A nanobody against VPS25, mutation by mutation

The target was the ESCRT-II complex subunit VPS25 from Plasmodiophoridae: MAVDGDAGANVRRMWALPPFFTLQPVLATRQKQLAMWVDLVVDHVRAHKQNVLYVHEPQGSTTANIFHNPAINRKLSPEGVRAVFDEVVSRGYGIWRDASQTAIVMSDRTVQELSQLIYQWAKDTQHMNEICTIFELHSGDSTMGQPFHGANDQVLAAAVRLLADKGQASIIPAETSDETGVKFLDQ

The starting binder was this nanobody, numbered sequentially along its chain: QVQLVESGGGLVQAGGSLRLSCAASGSISGISLMGWYRQAPGKQRELVAVILNSTFTLYADSVEGRSTISSDNAKNTVYLQLSSLKPEDTAVYYCNAEKLTEYDTEPDYDYWGQGTQVTVSS

The two are predicted to dock like this:
Amino acid sequence: MAVDGDAGANVRRMWALPPFFTLQPVLATRQKQLAMWVDLVVDHVRAHKQNVLYVHEPQGSTTANIFHNPAINRKLSPEGVRAVFDEVVSRGYGIWRDASQTAIVMSDRTVQELSQLIYQWAKDTQHMNEICTIFELHSGDSTMGQPFHGANDQVLAAAVRLLADKGQASIIPAETSDETGVKFLDQ
Amino acid sequence: QVQLVESGGGLVQAGGSLRLSCAASGSISGISLMGWYRQAPGKQRELVAVILNSTFTLYADSVEGRSTISSDNAKNTVYLQLSSLKPEDTAVYYCNAEKLTEYDTEPDYDYWGQGTQVTVSS
């Protein structure tokens, strides 16, 4: 199963080498290894439109597992996968789904990039001082075609929280994430 | 084209050390990945170590902790230091260099040296 996406030739070549699937013991080397893994994961998410990644692949999954290369019979250990996910989160592409740290939710764009795109959309389409729901951001007719359309609801919630922290939005809590309101503020 | 010349092989006692060298010459612009492979009699060629962009290194499990790959860009030379040598390290060691392209439609280019024999006596 080949690596899909726009990852550079260097990074794609590393995925074919057996030792790339062993978490490197030297910290400086490990940091470079993890950076390459994040590039692969982001491209994988973009190519397969996959919003959730697991430390342990769920039973019966039919989606490609980027952490397993069957051609060379190599698989990242759970420790290795968690290290990659920590780096994904650190670089802003995702968040741990919950405290169990068994899965992350992520996007091929950083949470900060998504927040900027959402705010610009609200300005461009005259949604300032209006309330939208998280559901409308990922699935609404008015957001069709936007880069954040189809994004995971936890990722969108994080993006709008960044707007709120900057005074660019006000969050209206609800019982479900999808029903959470976002009021965009002109400033 | 690219020429790769290995040196530094030989006979060594178990527990000893060797330093292999691979000098690259010719049109070496664009080579980003260099490495060492080895082939013992009757076995498939196997990865020993690689170095990417003179900075990132990976080692096969069989030599992890007993080998160091490094480069001297001024001399266009890559080195493999092997220590704590075992009889099972006996093989012909080949230098490899690859030009990795950013475009999927172009073939990858790889170059091989002639090999240098390493023999580890018990």

Every structure and outcome here is a computed prediction, with no binding measurement behind it.

The first variant, Glu106Ala in the binder's CDR3 loop, was computed to be neutral. Neither glutamate nor alanine kept a steady hold on the target. A salt bridge from the binder's Asp104 to the target's Arg12 disappeared at no evident cost. The starting design was retained.

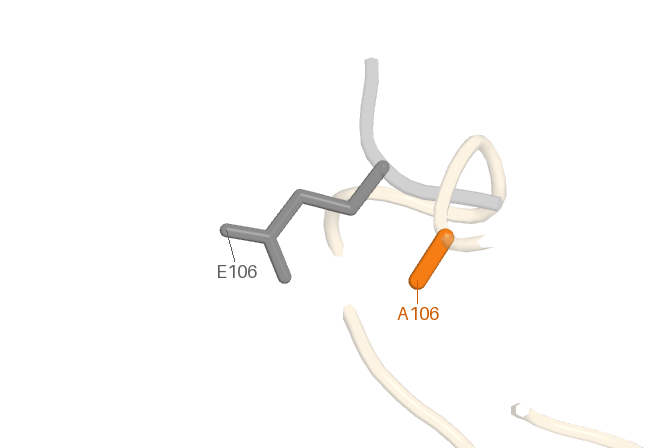
Glu106Ala, with the old side chain gray and the new one orange; target residues, blue in the close-ups, are too distant to appear here. The close-ups each come from a single predicted structure, whose polar contacts are dashed; the description keeps to bonds found in a majority of the models.

With Val50Thr+Leu58Trp in CDR2, the modelled interface deteriorated sharply, and the binder could no longer be placed reliably. Val50 had rested against the target's Leu17, and Leu58 against its Leu17, Pro19, Phe20 and Gln24. A hydroxyl may have suited this largely nonpolar patch poorly, or tryptophan may have been too bulky.

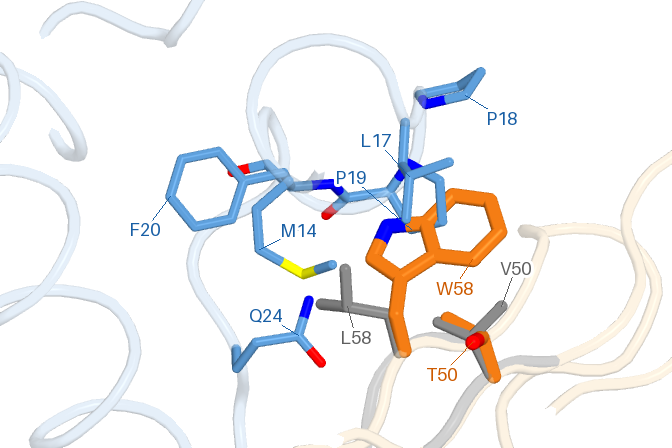
Val50Thr+Leu58Trp, laid onto the earlier pose beside the target's Leu17, Pro19, Phe20 and Gln24.

Leu33Asp+Val50Pro was also computed to be strongly unfavorable, leaving no trustworthy complex. Leu33, in CDR1, had touched the target's Arg13 and Met14. Aspartate might seem a natural partner for arginine, but it would also put a charge against methionine, while proline could distort the strand carrying position 50. Either could have been responsible.

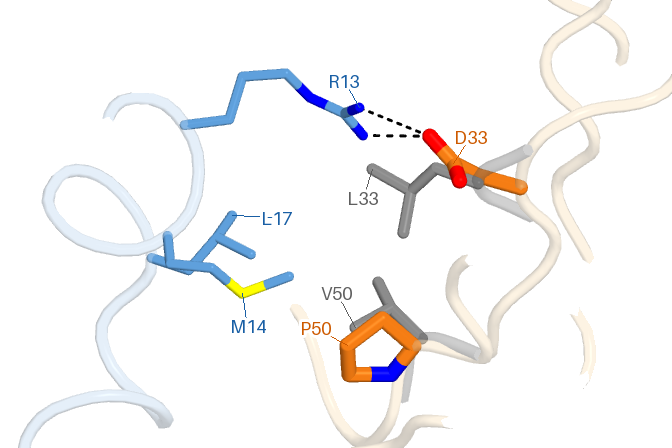
Leu33Asp+Val50Pro near the target's Arg13, Met14 and Leu17.

Thr57Pro+Leu100Ile improved the modelled interface. In CDR2, Thr57 had only grazed the target's Gln24 and Thr29, whereas proline settled against Thr29 and may have stiffened the loop. In CDR3, isoleucine kept leucine's contact with the target's Arg13 and lay against Ala9 in place of Asn10. The gain came despite losing the binder's Leu33 contact with Arg13 and its Asp104 salt bridge to Arg12. Neither mutation could be credited alone, and both were carried forward.

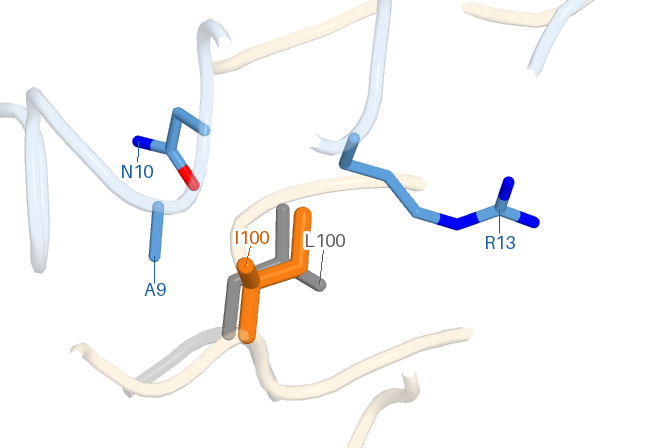
Leu100Ile beside the target's Ala9, Asn10 and Arg13.

Asp104Ser, in CDR3, was computed to be favorable. The aspartate no longer had a steady partner, while serine's backbone formed a hydrogen bond with the backbone of the target's Arg13. Next door, the binder's Thr105 gained a contact with the target's Arg12. Since the new bond did not use serine's hydroxyl, the small, uncharged residue probably helped by letting the loop sit closer. This became the best design so far.

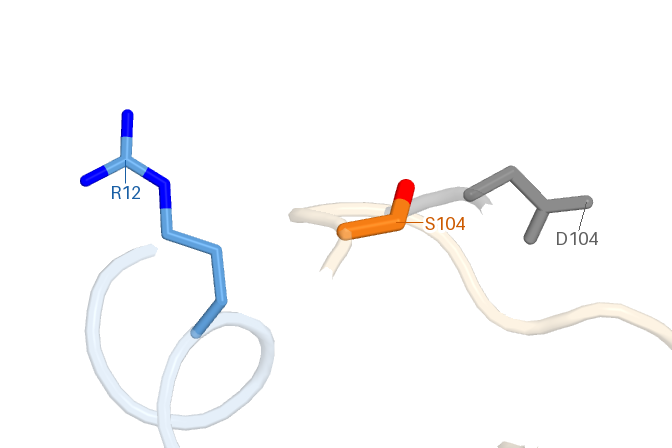
Asp104Ser near the target's Arg12.

The modelled interface deteriorated with Tyr103Asp. This CDR3 tyrosine had lain against the target's Arg12 and hydrogen-bonded to its Asp43, and aspartate did neither. The binder shifted, regaining the contact of its Leu33 with Arg13 but losing those of its Leu47 with Leu17 and its Thr105 with Arg12. A negative charge was apparently no substitute for a broad ring beside the arginine.

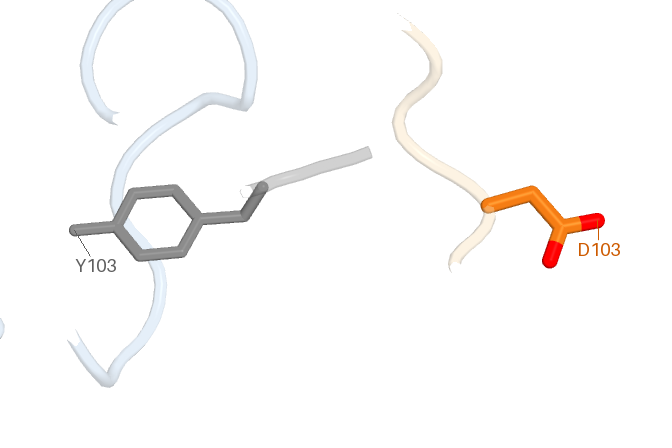
Tyr103Asp, with the old binder laid onto the new pose and no target residue close enough to draw.

Ser32Thr, in CDR1, made no appreciable difference to the prediction. Both residues carry a hydroxyl, and both hydrogen-bonded to the target's Asn10. The extra methyl group seemed to be tolerated without adding anything, so serine stayed.

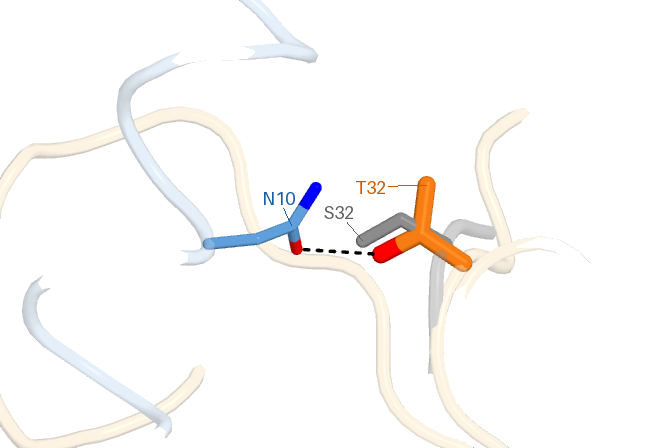
Ser32Thr beside the target's Asn10.

For Leu58Glu+Ser104Ala, the computed outcome was highly unfavorable, with no dependable binding arrangement. Leu58 had covered the target's Pro19, Phe20 and Gln24, where a glutamate would probably lose water without finding a countercharge. Alanine could in principle still make Ser104's backbone bond to the target's Arg13. That made position 58 the likelier cause, though it was not tested alone.

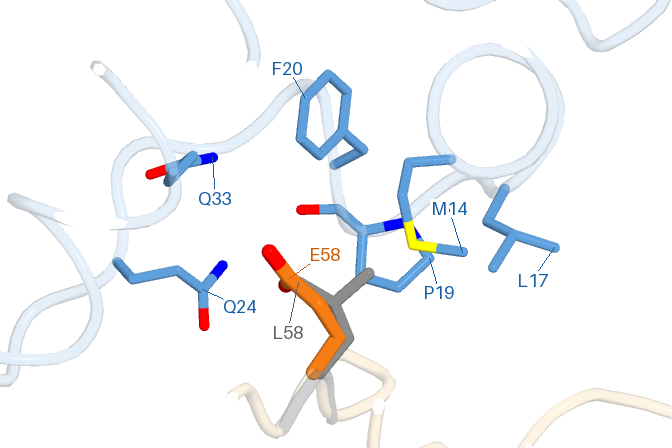
Leu58Glu, laid onto the earlier pose near the target's Pro19, Phe20 and Gln24.

Phe56Leu+Ser104Asp brought a large deterioration, and the model found no convincing fit. Phe56, in CDR2, had spread across the target's Met14, Phe20, Thr29, Lys32, Gln33 and Met36. Leucine offered less surface, while aspartate reversed the earlier favorable change at 104. That reversal probably contributed, although designs with Asp104 had docked before.

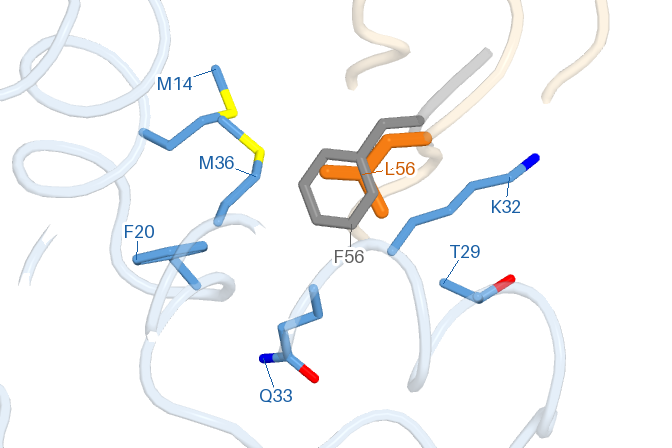
Phe56Leu among the target's Met14, Phe20, Thr29, Lys32, Gln33 and Met36.

Phe56Leu+Tyr103Thr was likewise computed to be very unfavorable, although this time the complex held together. Leu56 reached the target's Lys32, Gln33 and Met36 but missed Met14, Phe20 and Thr29. Thr103 gave up tyrosine's contacts with the target's Arg12 and Asp43, and the binder's framework residue Leu47 slipped off Leu17. Both loops had lost a ring, so the cost could not be assigned from this variant.

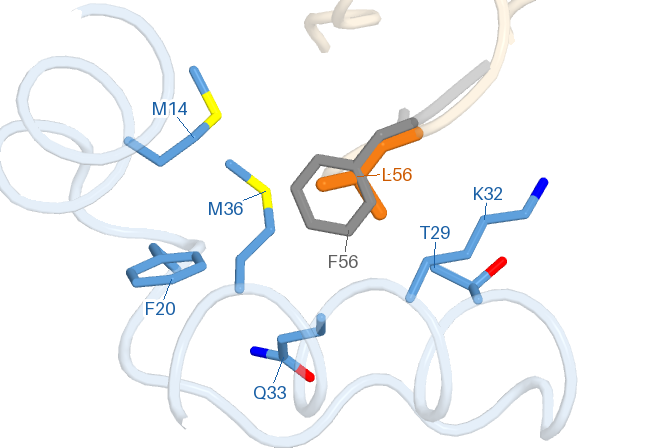
Phe56Leu with the target's Lys32, Gln33, Met36 and nearby residues.

The modelled interface deteriorated markedly with Leu52Asn+Ile100Leu. Leu52, in CDR2, had nestled among the target's Asn10, Met14 and Met36. Asparagine hydrogen-bonded to Asn10 and still touched Met14, but lost Met36. At 100, leucine met the target's Asn10 and Arg13, just as isoleucine did in the best design so far, while the binder's Thr105 lost Arg12. The new hydrogen bond may have been poor compensation for nonpolar contact between the methionines, though undoing Ile100 could also have mattered.

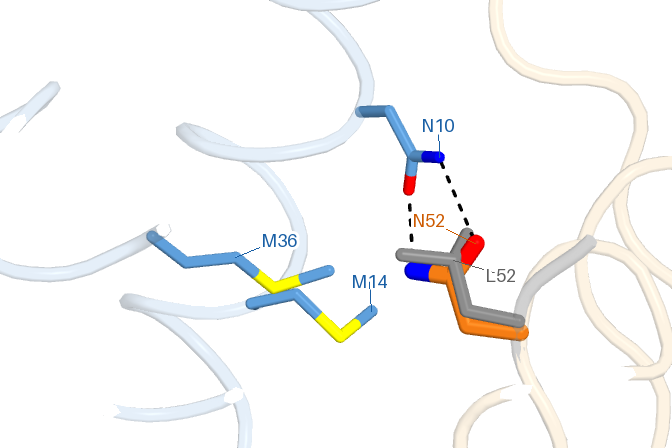
Leu52Asn beside the target's Asn10, Met14 and Met36.

Glu98Ile+Thr105Ala, both in CDR3, was computed to be severely unfavorable and gave no reliable complex. Glu98 had formed a salt bridge with the target's Arg13, which isoleucine cannot do. Thr105 had touched the target's Arg12, Trp15 and Ala16 and made a backbone hydrogen bond to Arg13. Alanine would cover less of that surface, so both mutations plausibly weakened the modelled grip on this helix.

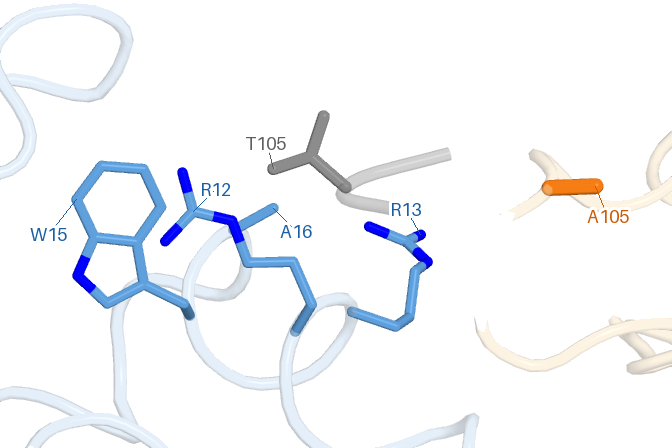
Thr105Ala, laid onto the earlier pose near the target's Arg12, Arg13, Trp15 and Ala16.

With Val50Asn+Leu58Pro, the modelled interface again deteriorated badly, and the binder's position became uncertain. Val50 by now only brushed the target's Leu17, so it had little direct contact to lose. Proline at 58 may have both disturbed the binder's backbone and failed to reach the target's Pro19, Phe20 and Gln24 as leucine had.

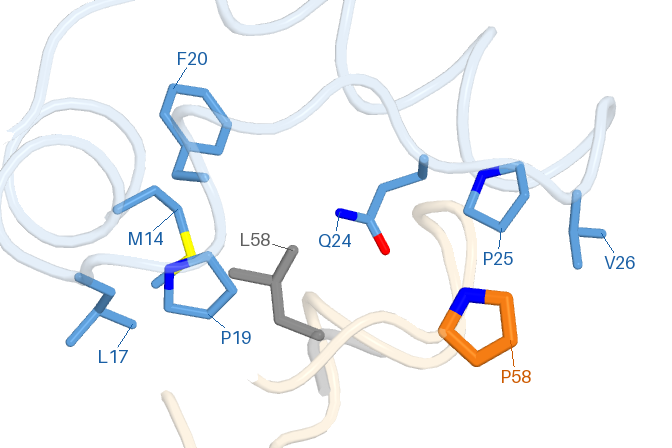
Leu58Pro, laid onto the earlier pose near the target's Pro19, Phe20 and Gln24.

Phe56Leu on its own was computed to be about neutral and was not adopted. Of the broad target surface that phenylalanine had covered, leucine kept only Thr29, so the contacts did not explain the tolerance. The result suggested that the earlier pairs containing Phe56Leu had suffered from Ser104Asp and Tyr103Thr, or from the combinations.

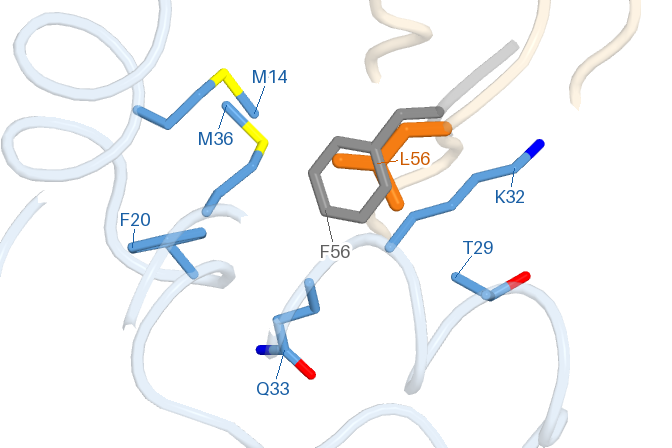
Phe56Leu with the target's Thr29 and the surrounding Met14, Phe20, Lys32, Gln33 and Met36.

Ile100Glu alone caused a steep deterioration of the modelled interface, leaving no credible placement. Isoleucine had lain against the target's Asn10 and Arg13. Although glutamate could in principle pair with that arginine, the binder's Glu98 already did. The position apparently called for a nonpolar side chain, and another acid may have crowded like charges together.

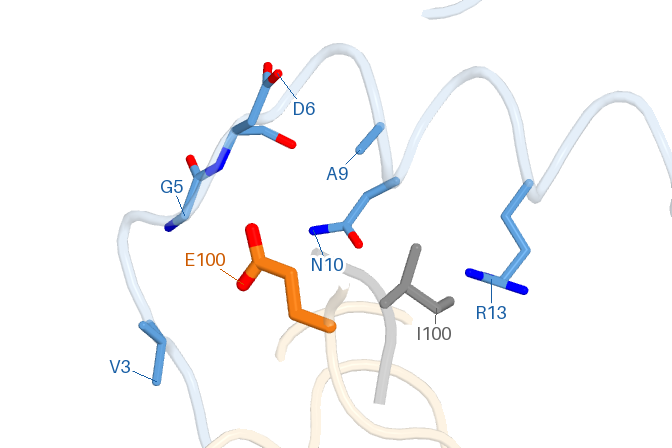
Ile100Glu near the target's Asp6, Ala9, Asn10 and Arg13.

Tyr103Ile+Ser104Trp was computed to be strongly unfavorable. Neither new residue engaged the target steadily, so tyrosine's contacts with Arg12 and Asp43 vanished along with serine's backbone bond to Arg13. The binder's Thr105 also lost the target's Arg12, and a new contact from its Glu102 to the target's Ala9 did not compensate. Tryptophan may have been too large for the loop to sit close.

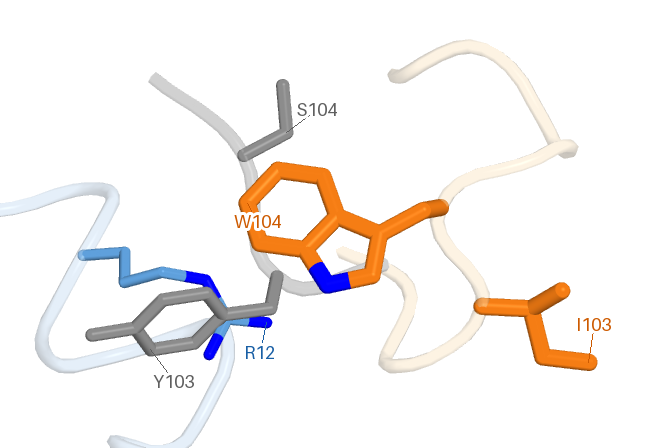
Tyr103Ile+Ser104Trp near the target's Arg12, with the old binder laid onto the new pose.

With Leu58Phe+Thr105Leu, the modelled interface improved. Phe58 kept the target's Pro19 and Gln24, gave up Phe20 and reached Met14, Thr29 and Gln33. The binder's Phe56 moved off Met14, Phe20 and Gln33 and onto Ala28, while its Pro57 and Tyr59 gained backbone hydrogen bonds to the target's Thr29 and Gln24, respectively. Leu105 preserved threonine's contacts with the target's Arg12, Trp15 and Ala16 and the backbone bond to Arg13. The visible rearrangement centered on CDR2, but a more hydrophobic residue beside Trp15 could have helped too. Both mutations were kept.

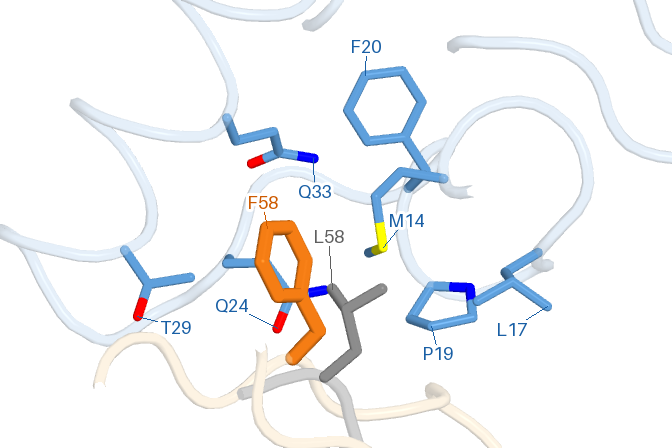
Leu58Phe among the target's Met14, Pro19, Phe20, Gln24, Thr29 and Gln33.

That variant was the best overall. It carried Thr57Pro+Leu58Phe+Leu100Ile+Asp104Ser+Thr105Leu and was computed to be far more favorable than the start, with a confidently modelled interface.

Its sequence was: QVQLVESGGGLVQAGGSLRLSCAASGSISGISLMGWYRQAPGKQRELVAVILNSTFPFYADSVEGRSTISSDNAKNTVYLQLSSLKPEDTAVYYCNAEKITEYSLEPDYDYWGQGTQVTVSS

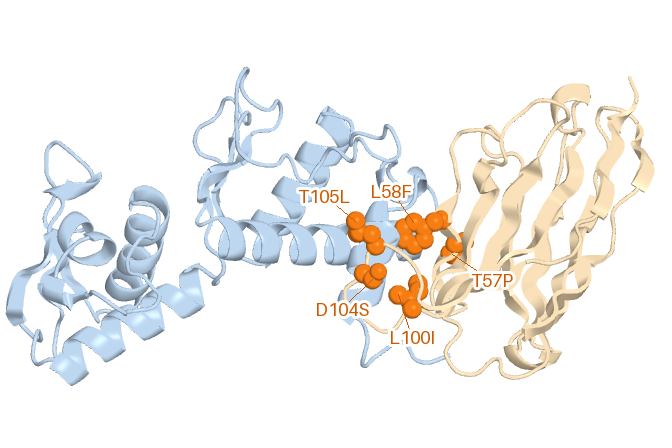
The final complex, with the target pale blue, the binder pale orange and the side chains that differ from the start as orange spheres.

Against VPS25, the predictions favored a binder that held two neighboring surfaces. Along the target's helix from Gly8 to Ala16, they favored Glu98 to pair with Arg13, a nonpolar Ile100 against that same arginine, the Tyr103 ring beside Arg12, and Leu105 over Trp15 and Ala16 with its backbone bonded to Arg13. A small serine suited 104, and either serine or threonine at 32 could bond to the target's Asn10.

On the surface formed by the target's Met14, Pro19, Gln24, Thr29 and Met36, they favored nonpolar side chains: the binder's Leu33, Leu47, Leu52, Pro57 and Phe58, with backbone hydrogen bonds from 57 and 59. Position 56 accepted phenylalanine or leucine when tested before Phe58 arrived.

The clearest things to avoid were acids at 100, 103 and 104, despite the nearby target arginines. Variants with polar residues at 33, 50 or 52, with glutamate, proline or tryptophan at 58, or without Glu98 also fared poorly in the predictions, but each carried a second mutation, so those warnings are less certain.